# Side-chain swaps in a nanobody against GrpE

The target is GrpE from Chloroflexota, a nucleotide exchange factor for the chaperone DnaK. The sequence may cover only one domain.

Target sequence: MKGTIHRGENGVSEQDTIRSDAAEAAAAAEETAESPAPEAANGASETVSREHFEAVQAQAQQYMQGWQRERAEFANFKRRVERERTETYQHASADVIKQLLPIIDDFERAMANIPEELNDNPWVSGVSMIGKKFERLLEHFSVTAIDPTGQPFNAEKHEAVIMDESDTVESGHVIETLQRGYIVGDRVIRPALVRVAR

Starting nanobody: QVQLQESGGGLVQPGGSLRLSCAASGSFDVILLRGWYRQAPGKQREQVATINSYGKKHYADSVKGRFTISRDNAKNTVYLQMNSLKPEDTAVYYCNAVVLDLDRNPINSWGQGTQVTVSS

The predicted pose of the binder on its target:
Amino acid sequence: MKGTIHRGENGVSEQDTIRSDAAEAAAAAEETAESPAPEAANGASETVSREHFEAVQAQAQQYMQGWQRERAEFANFKRRVERERTETYQHASADVIKQLLPIIDDFERAMANIPEELNDNPWVSGVSMIGKKFERLLEHFSVTAIDPTGQPFNAEKHEAVIMDESDTVESGHVIETLQRGYIVGDRVIRPALVRVAR
Amino acid sequence: QVQLQESGGGLVQPGGSLRLSCAASGSFDVILLRGWYRQAPGKQREQVATINSYGKKHYADSVKGRFTISRDNAKNTVYLQMNSLKPEDTAVYYCNAVVLDLDRNPINSWGQGTQVTVSS
């Protein structure tokens, strides 16, 4: 009839048929589903039924599993936030660099078209050093140029503006780079503008 | 929005010279005057002489040593000096530019062409 785990009490043993851990007493432990039950509380038992013990143990296991799930979800959230923060910095840096590229292009074009009689001018040499500062700035942000002359056309990194016949460059290869592209890691900030052999 | 106007074509005797000009006008952020192409009757358009935005020049093998490309950025003009002209040089010569609009979108632009005829 009774099959429970007891905390023995000499001379007082009222069976806990499935009582909670707290259902026992020198006076009998009794009312159970009685919460706001209006009546007086019963005595407590020093024993609990196997069924009550297993129910509490199952609930503890459920709480542990819930806690483990929440911990895993929080760890995943933290990884995602750190990834997003890193990506945000990279995107912001790339956006700033993208706005600077037209200025860098204009400077390079100006320096490439200096009249030949000025090539040895010390002032021109001094100004040309600004180009090296732009190169160092791009290097600082891990930005590299895309200058694919002679290479196969790549639609991910190149934009073909003109397709021409060529007797010296293989079909599908870049004949010349009209404007350099720029890339950081796998992110193409701006594709190279190219002329491609047909 | 960009207009390319070629000039300097005409009729010339073999061994003669002509100087082509192409002036760009209109509204743009940047214009990359690339140079000159030609199309003879019954042939496809071919590159003659180009100059990229970094000043590097390229010539078709058939015109090397005879033709010289130059560019005046202050006037937005590209020139083709054609010396030692041959009947094979008879074609319509086209100016080409890549225009970058205010949003940096590339637009490939062509002039209407100028006729060069080399015959006795």
């Amino acid at each position: 009839m009774k099959g429970t785990i007891h905390r023995g009490e000499n001379g007082v043993s009222e069976q806990d048929t499935i009582r909670s851990d707290a259902a026992e007493a020198a006076a009998a432990a009794e009312e159970t589903a009685e919460s706001p039950a209006p009546e007086a509380a019963n005595g407590a038992s020093e024993t609990v039924s196997r069924e009550h013990f297993e129910a509490v143990q199952a609930q503890a296991q459920q709480y542990m599993q819930g806690w483990q799930r929440e911990r895993a979800e929080f760890a995943n959230f933290k990884r995602r936030v750190e990834r997003e923060r890193t990506e945000t910095y990279q995107h912001a840096s790339a956006d700033v660099i993208k706005q600077l590229l037209p200025i860098i292009d204009d400077f390079e074009r100006a320096m490439a078209n200096i009249p030949e009689e000025l090539n040895d001018n010390p002032w021109v040499s001094g100004v040309s050093m600004i180009g090296k500062k732009f190169e160092r700035l791009l290097e600082h942000f891990s930005v590299t140029a895309i200058d694919p002359t002679g290479q196969p056309f790549n639609a991910e990194k190149h934009e073909a503006v003109i397709m021409d016949e060529s007797d010296t460059v293989e079909s599908g290869h870049v004949i010349e780079t009209l404007q350099r592209g720029y890339i950081v890691g796998d992110r193409v900030i701006r594709p190279a503008l190219v002329r491609v052999a047909r | 929005q960009v207009q390319l106007q070629e000039s300097g074509g005409g009729l010339v005797q073999p061994g003669g010279s002509l100087r082509l000009s192409c002036a760009a006008s209109g509204s743009f952020d940047v214009i990359l005057l690339r140079g000159w192409y030609r199309q003879a009757p019954g042939k496809q358009r071919e590159q003659v002489a180009t100059i990229n935005s970094y000043g590097k020049k390229h010539y078709a093998d058939s015109v090397k040593g005879r033709f010289t490309i130059s560019r005046d950025n202050a006037k937005n003009t590209v020139y083709l000096q054609m010396n030692s002209l041959k009947p094979e040089d008879t074609a319509v010569y086209y100016c080409n530019a890549v225009v970058l609009d205010l949003d940096r979108n590339p637009i490939n632009s062509w002039g209407q062409g100028t006729q060069v005829t080399v015959s006795s």

The site spans a helix bearing the target's Glu108, Arg109, Ala112 and Asn113, and neighbouring strands and loops. These offer hydrophobic Val161, Ile162, Leu178 and Leu193 beside charged Glu159, Asp164, Glu176 and Arg195.

All structures and outcomes here are computed, and none has been confirmed by experiment. Numbering runs sequentially along each chain and follows no antibody scheme. Every swap is in the binder, and each variant is built on and compared with the incumbent, the best design so far.

## T50N, V98W and N108L

Q: Thr50 in CDR2 grazes the target's Glu176 and Arg195. In CDR3, Val98 rests on the target's Val161, and Asn108 on Val161 and Ile162. I'm deciding whether to order T50N, V98W and N108L together. Is binding predicted to be better or worse?

A: Worse; predicted binding drops, and the incumbent stays. The variant has no reliable docked arrangement. Tryptophan may crowd Val161, but the swaps cannot be judged separately.

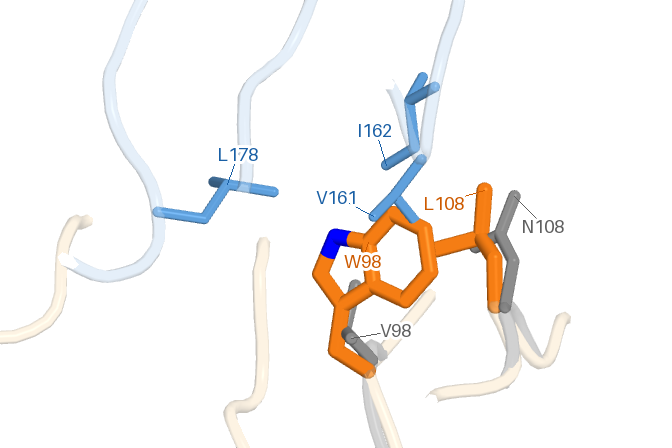
V98W and N108L laid onto the earlier design's pose near the target's Val161, Ile162 and Leu178, with old side chains gray, new ones orange and target residues blue. Each close-up shows one of several predicted models, with close polar atoms joined by dashes; the text goes by what most predictions agree on, which may be fewer bonds.

## N105R

Q: Asn105 in CDR3 has no lasting contact with the target. Is N105R a predicted upgrade?

A: No, it's a sideways move and is not kept. Arg105 forms a salt bridge with the target's Glu159, and the binder's Tyr54 gains a hydrogen bond to the target's Arg180. An exposed charge pair may barely repay the cost of displacing water.

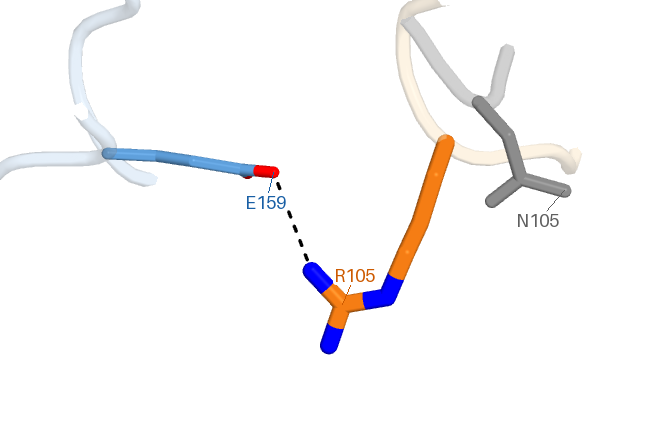
N105R beside the target's Glu159.

## L32D, V98L and R104W

Q: Leu32 in CDR1 brushes the target's Arg109 and Leu178, Val98 sits against its Val161, and Arg104 in CDR3 has no regular partner. Evaluate L32D, V98L and R104W together: better binder, worse binder, or equivalent?

A: A worse binder in the prediction, so the incumbent stands. No convincing complex emerges. A charge beside the target's Leu178 or extra bulk at position 98 could be responsible, but neither is isolated.

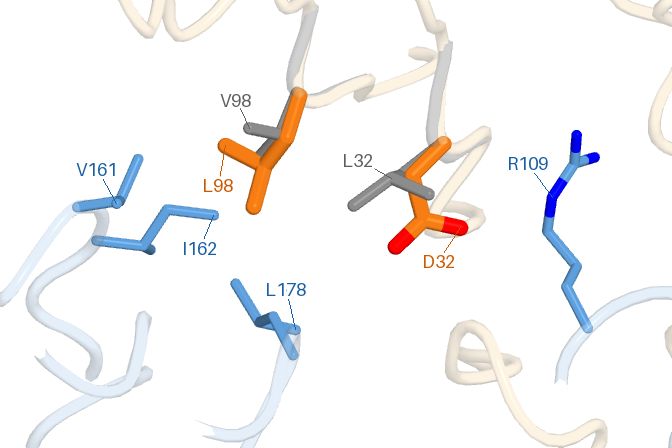
V98L and L32D laid onto the earlier design's pose near the target's Arg109, Val161, Ile162 and Leu178.

## N52F

Q: Asn52 in CDR2 only skims the target's Glu176 and Thr177. Before ordering N52F, should I expect better or worse binding?

A: Far better; predicted binding rises sharply, and this becomes the incumbent. Phe52 lies against the target's Glu176 and Leu178. The binder's Val30 and Tyr54 now reach the target's Arg109, and Leu33 reaches Leu178. The binder's Arg34 leaves the target's Ile162 and the like charge of Arg195. The gain probably reflects this wider reseating as well as the ring itself.

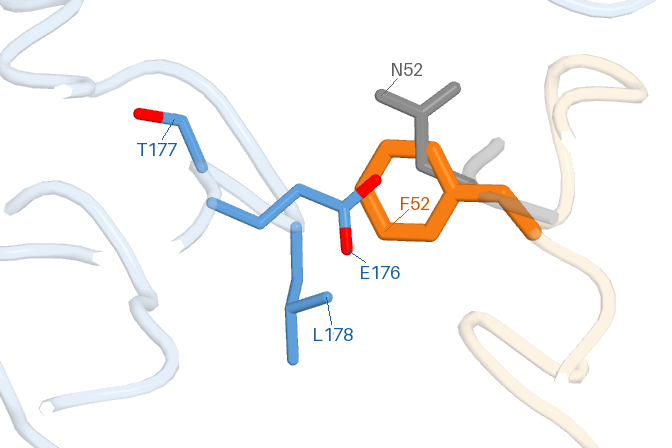
N52F with the target's Glu176, Thr177 and Leu178.

## K56Y, R104S and N108I

Q: Lys56 in CDR2 forms a salt bridge with the target's Glu176, Arg104 leans on its Pro102, and Asn108 on its Ile162. Do K56Y, R104S and N108I make a predicted upgrade?

A: No, they make a large downgrade and are dropped. Tyr56 and Ser104 find no steady partners. Ile108 touches the target's Val161 and Ile162, while the binder's Val98 loses Ile162. The missing salt bridge may matter in this setting, though any of the swaps could contribute.

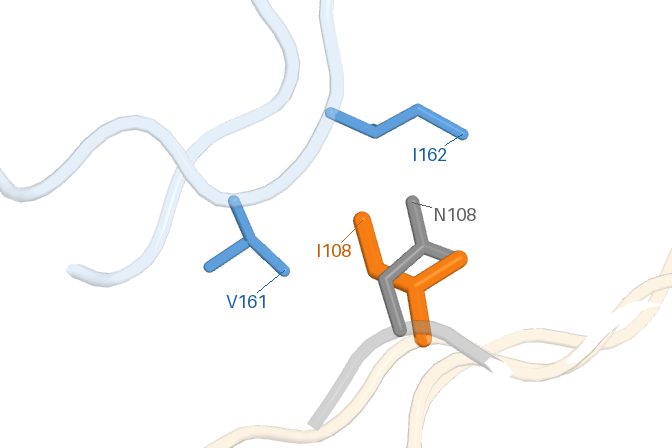
N108I against the target's Val161 and Ile162.

## F52N, V99T and N105R

Q: Phe52 covers the target's Glu176 and Leu178, while Val99 and Asn105 in CDR3 make no consistent contact. How does the combination F52N, V99T and N105R rate: better, worse, or equivalent?

A: A far worse binder by prediction, with no dependable pose, so the incumbent remains. Undoing the helpful N52F is a plausible cause in this background, although V99T is never tested alone.

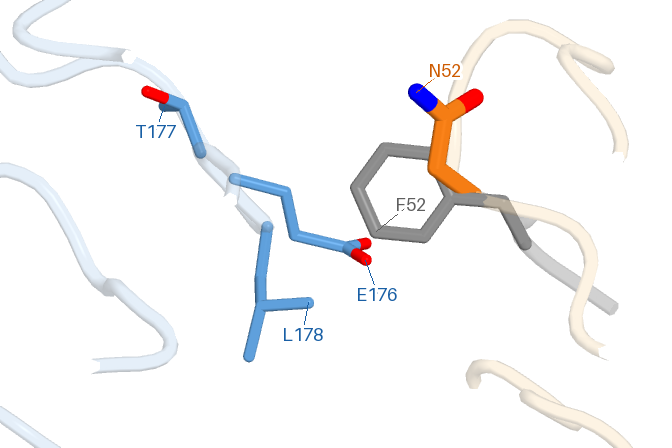
F52N near the target's Glu176, Thr177 and Leu178.

## R104G

Q: Arg104 rests on the target's Pro102. If I order R104G, should I expect better or worse binding?

A: Neither; predicted binding is about the same, and the incumbent stays. Gly104 gives up the contact, which suggests that it contributes little.

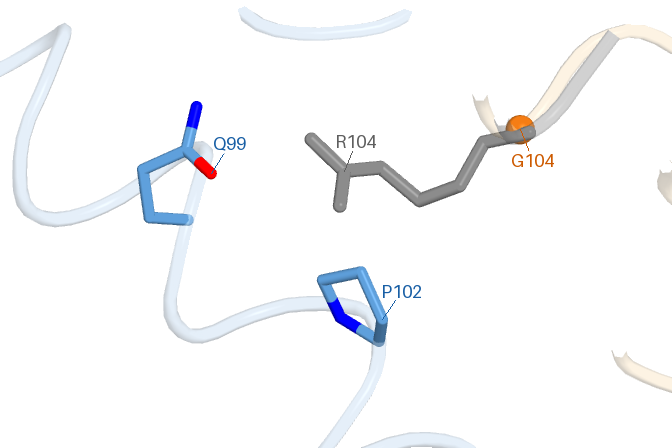
R104G near the target's Gln99 and Pro102.

## R34M, H58D and R104G

Q: Arg34 in CDR1 and His58 in CDR2 have no steady target partners in the incumbent, and Arg104 touches the target's Pro102. Are R34M, H58D and R104G together a predicted upgrade?

A: Yes, they're an upgrade, and all three are carried forward. Asp58 forms a salt bridge with the target's Arg195, while the binder's Gln47 loses its hydrogen bond there. Met34 and Gly104 make no lasting contact, but the binder's Leu33 and Lys56 settle against the target's Ile162 and Glu176, respectively. Since R104G alone is neutral, the gain likely involves adding an acid near Arg195, removing Arg34's positive charge, or both.

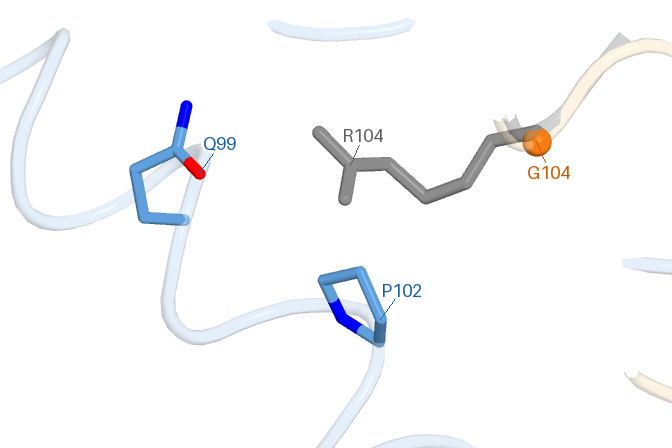
R104G, one swap in this variant, near the target's Gln99 and Pro102.

## L100Y

Q: Leu100 in CDR3 lightly touches the target's Gln179 and Leu193. Evaluate L100Y: better binder, worse binder, or equivalent?

A: A much worse binder in the prediction, and it is set aside. The variant finds no trustworthy placement. Light contact need not mean spare room, and a rigid ring may not fit where leucine does.

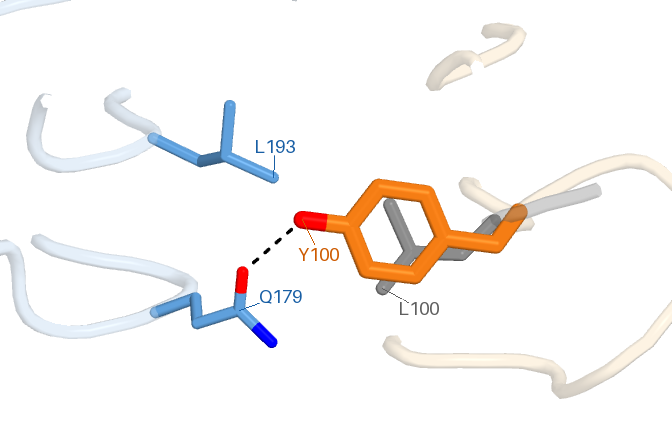
L100Y near the target's Gln179 and Leu193.

## Y54S

Q: Tyr54 in CDR2 lies along the target's Glu108, Arg109 and Ala112. I'm considering ordering Y54S. Is it expected to bind better or worse?

A: Neither; the prediction is about the same, so Tyr54 stays. Ser54 just brushes the target's Ala112 and Asn113, while the binder's Asn108 gains a hydrogen bond to the target's Val161 backbone. Either the ring adds little or that bond offsets its loss.

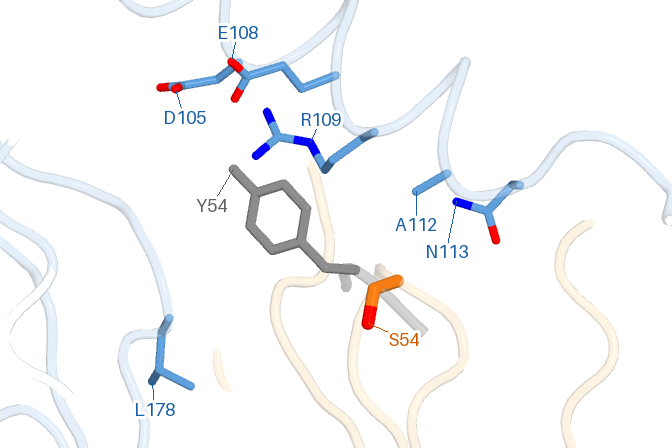
Y54S with the target's Asp105, Glu108, Arg109, Ala112, Asn113 and Leu178.

## F52N

Q: With Met34, Asp58 and Gly104 in place, Phe52 contacts the target's Glu176, Leu178 and Arg195. Is F52N alone a predicted upgrade?

A: Yes, it's an upgrade and becomes the incumbent. Asn52 hydrogen-bonds to the target's Glu176. The binder's Gln47 regains its bond to the target's Arg195, and Asn108 bonds to the Val161 backbone. The binder's Lys56 loses its salt bridge to Glu176, and Leu33 leaves Ile162.

The preference at position 52 has reversed. Perhaps phenylalanine helps a design that still carries Arg34 and His58, whereas their replacements let asparagine reach a good bonding geometry.

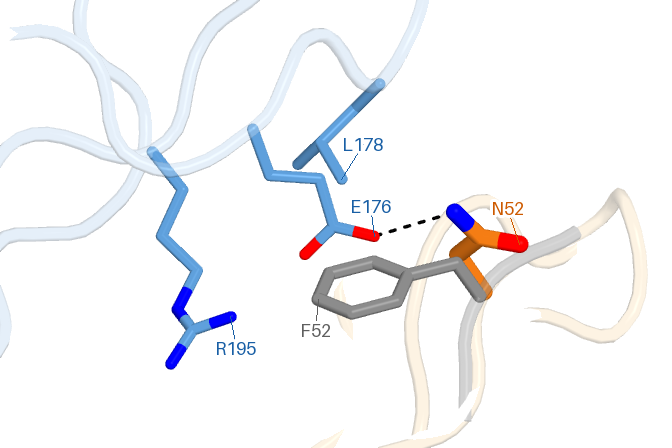
F52N with the target's Glu176, Leu178 and Arg195.

## S53R

Q: Ser53 in CDR2 nestles against the target's Arg109 and hydrogen-bonds to it, while its backbone bonds to the target's Asn113. How does S53R rate: better, worse, or equivalent?

A: A worse binder by prediction, so Ser53 stays. Arg53 keeps the packing and the backbone bond but loses the hydrogen bond to Arg109. That loss, along with bringing two positive charges together, probably explains the drop.

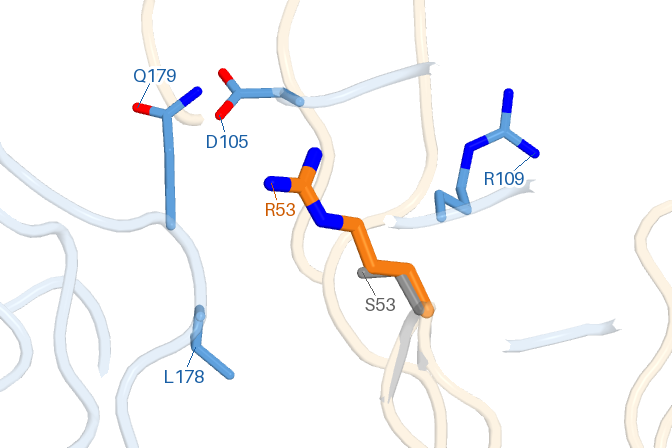
S53R among the target's Asp105, Arg109, Leu178 and Gln179.

## T50L

Q: Thr50 makes only glancing contact with the target's Arg195. Should I expect better or worse binding if I order T50L?

A: Neither; predicted binding hardly moves, and the swap is not kept. Leu50 presses against Arg195, but hydrophobic contact seems to add little at an arginine that already has polar partners.

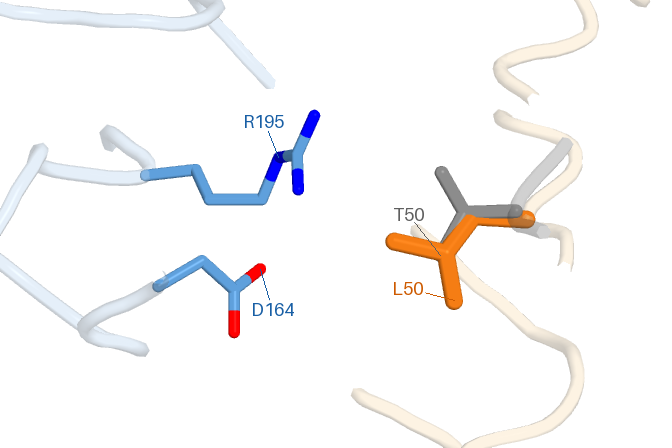
T50L near the target's Asp164 and Arg195.

## L100F

Q: Leu100 grazes the target's Arg109, Gln179 and Leu193. Is L100F a predicted upgrade?

A: No, it's a downgrade, and Leu100 remains. Phe100 packs against Gln179 and Leu193, and the backbone of the binder's Asp61 bonds to the target's Asp167. However, the binder's Leu32, Pro106 and Gln47 lose the target's Leu178, Leu193 and Arg195, respectively. The ring appears to displace its neighbours. Tyrosine also fares badly here, which points to ring bulk as a shared problem.

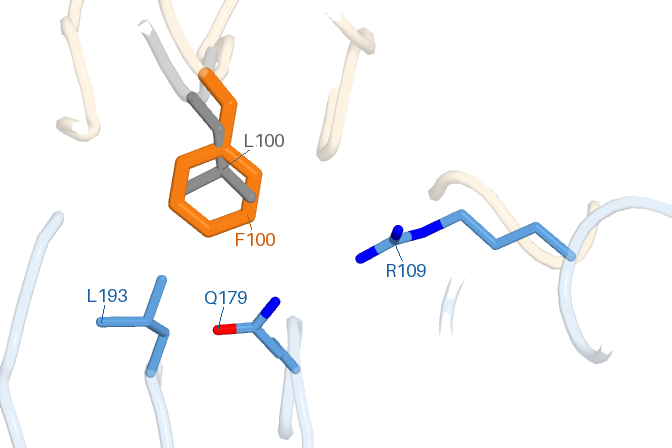
L100F with the target's Arg109, Gln179 and Leu193.

## L32F

Q: Leu32 sits against the target's Leu178. Evaluate L32F: better binder, worse binder, or equivalent?

A: A worse binder in the prediction, leaving the incumbent in place. Phe32 keeps Leu178 and also reaches the target's Gln179 and Leu193. The contacts do not explain the drop, though the ring may fit with some strain.

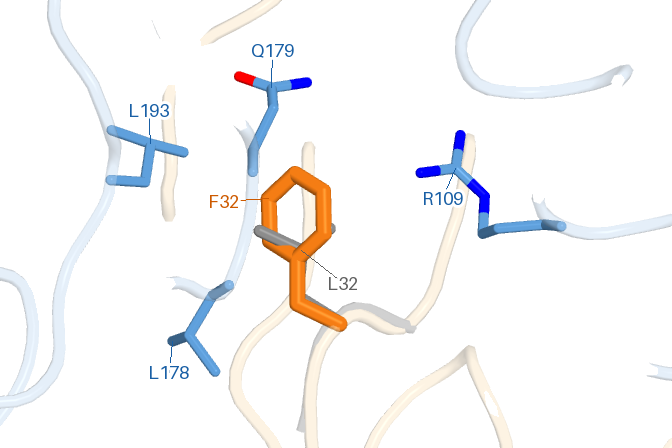
L32F with the target's Arg109, Leu178, Gln179 and Leu193.

## T50I, Y54F and K56R

Q: Thr50 skims the target's Arg195, Tyr54 lies on its Glu108, Arg109 and Ala112, and Lys56 brushes its Glu176. I'm weighing an order for T50I, Y54F and K56R together. Is predicted binding better or worse?

A: Neither, it's about the same, and none is kept. Ile50 leans on Arg195, Phe54 preserves the helix contacts, and Arg56 has no steady partner. This fits the tolerance already seen at positions 50 and 54, although small effects could cancel.

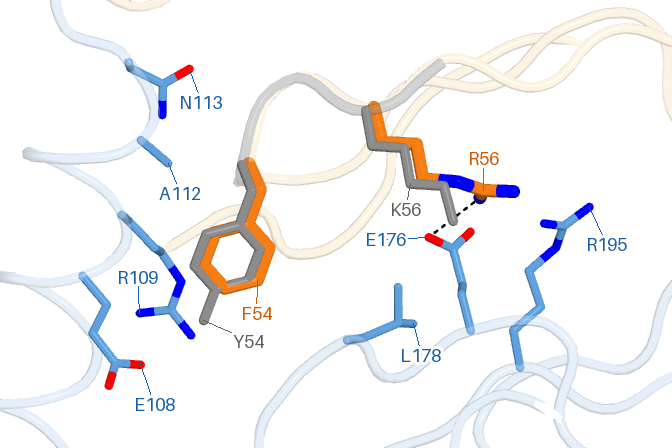
Y54F and K56R with the target's Glu108, Arg109, Ala112, Asn113, Glu176, Leu178 and Arg195.

## The best design and what GrpE asks of a binder

The best design carries R34M, H58D and R104G, with position 52 back at asparagine. It is predicted to bind far better than the start, and its interface is modelled with confidence.

Final sequence: QVQLQESGGGLVQPGGSLRLSCAASGSFDVILLMGWYRQAPGKQREQVATINSYGKKDYADSVKGRFTISRDNAKNTVYLQMNSLKPEDTAVYYCNAVVLDLDGNPINSWGQGTQVTVSS

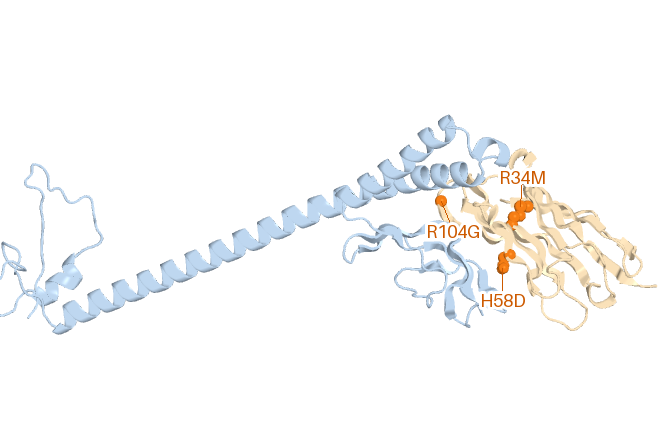
The whole final complex, with the target pale blue, the binder pale orange and side chains that differ from the start as orange spheres.

The predictions favor polar partners for the target's charged residues. The binder's Asp58 and Gln47 meet the target's Arg195, Asn52 meets Glu176, and framework Tyr37 meets Asp164. Asparagine is preferred at 52 with Met34, Asp58 and Gly104 present, and phenylalanine in the starting background. On the target's helix, the binder's small Ser53 bonds to Arg109 and Asn113, flanked by Val30 and Tyr54.

On the hydrophobic patch, the predictions favor modest aliphatic side chains. The binder's Leu32 and Leu33 cover the target's Leu178, while Val98 and Pro106 cover Val161, with Pro106 also reaching Leu193. The binder's Asn108 anchors to the Val161 backbone.

Positions 50, 54, 104 and 105 tolerate the single swaps tried. The predictions argue against aromatic rings at 32 and 100 and against arginine at 53. Enlarging Val98 and making Asn108 hydrophobic also look risky, though both are tested only in combinations.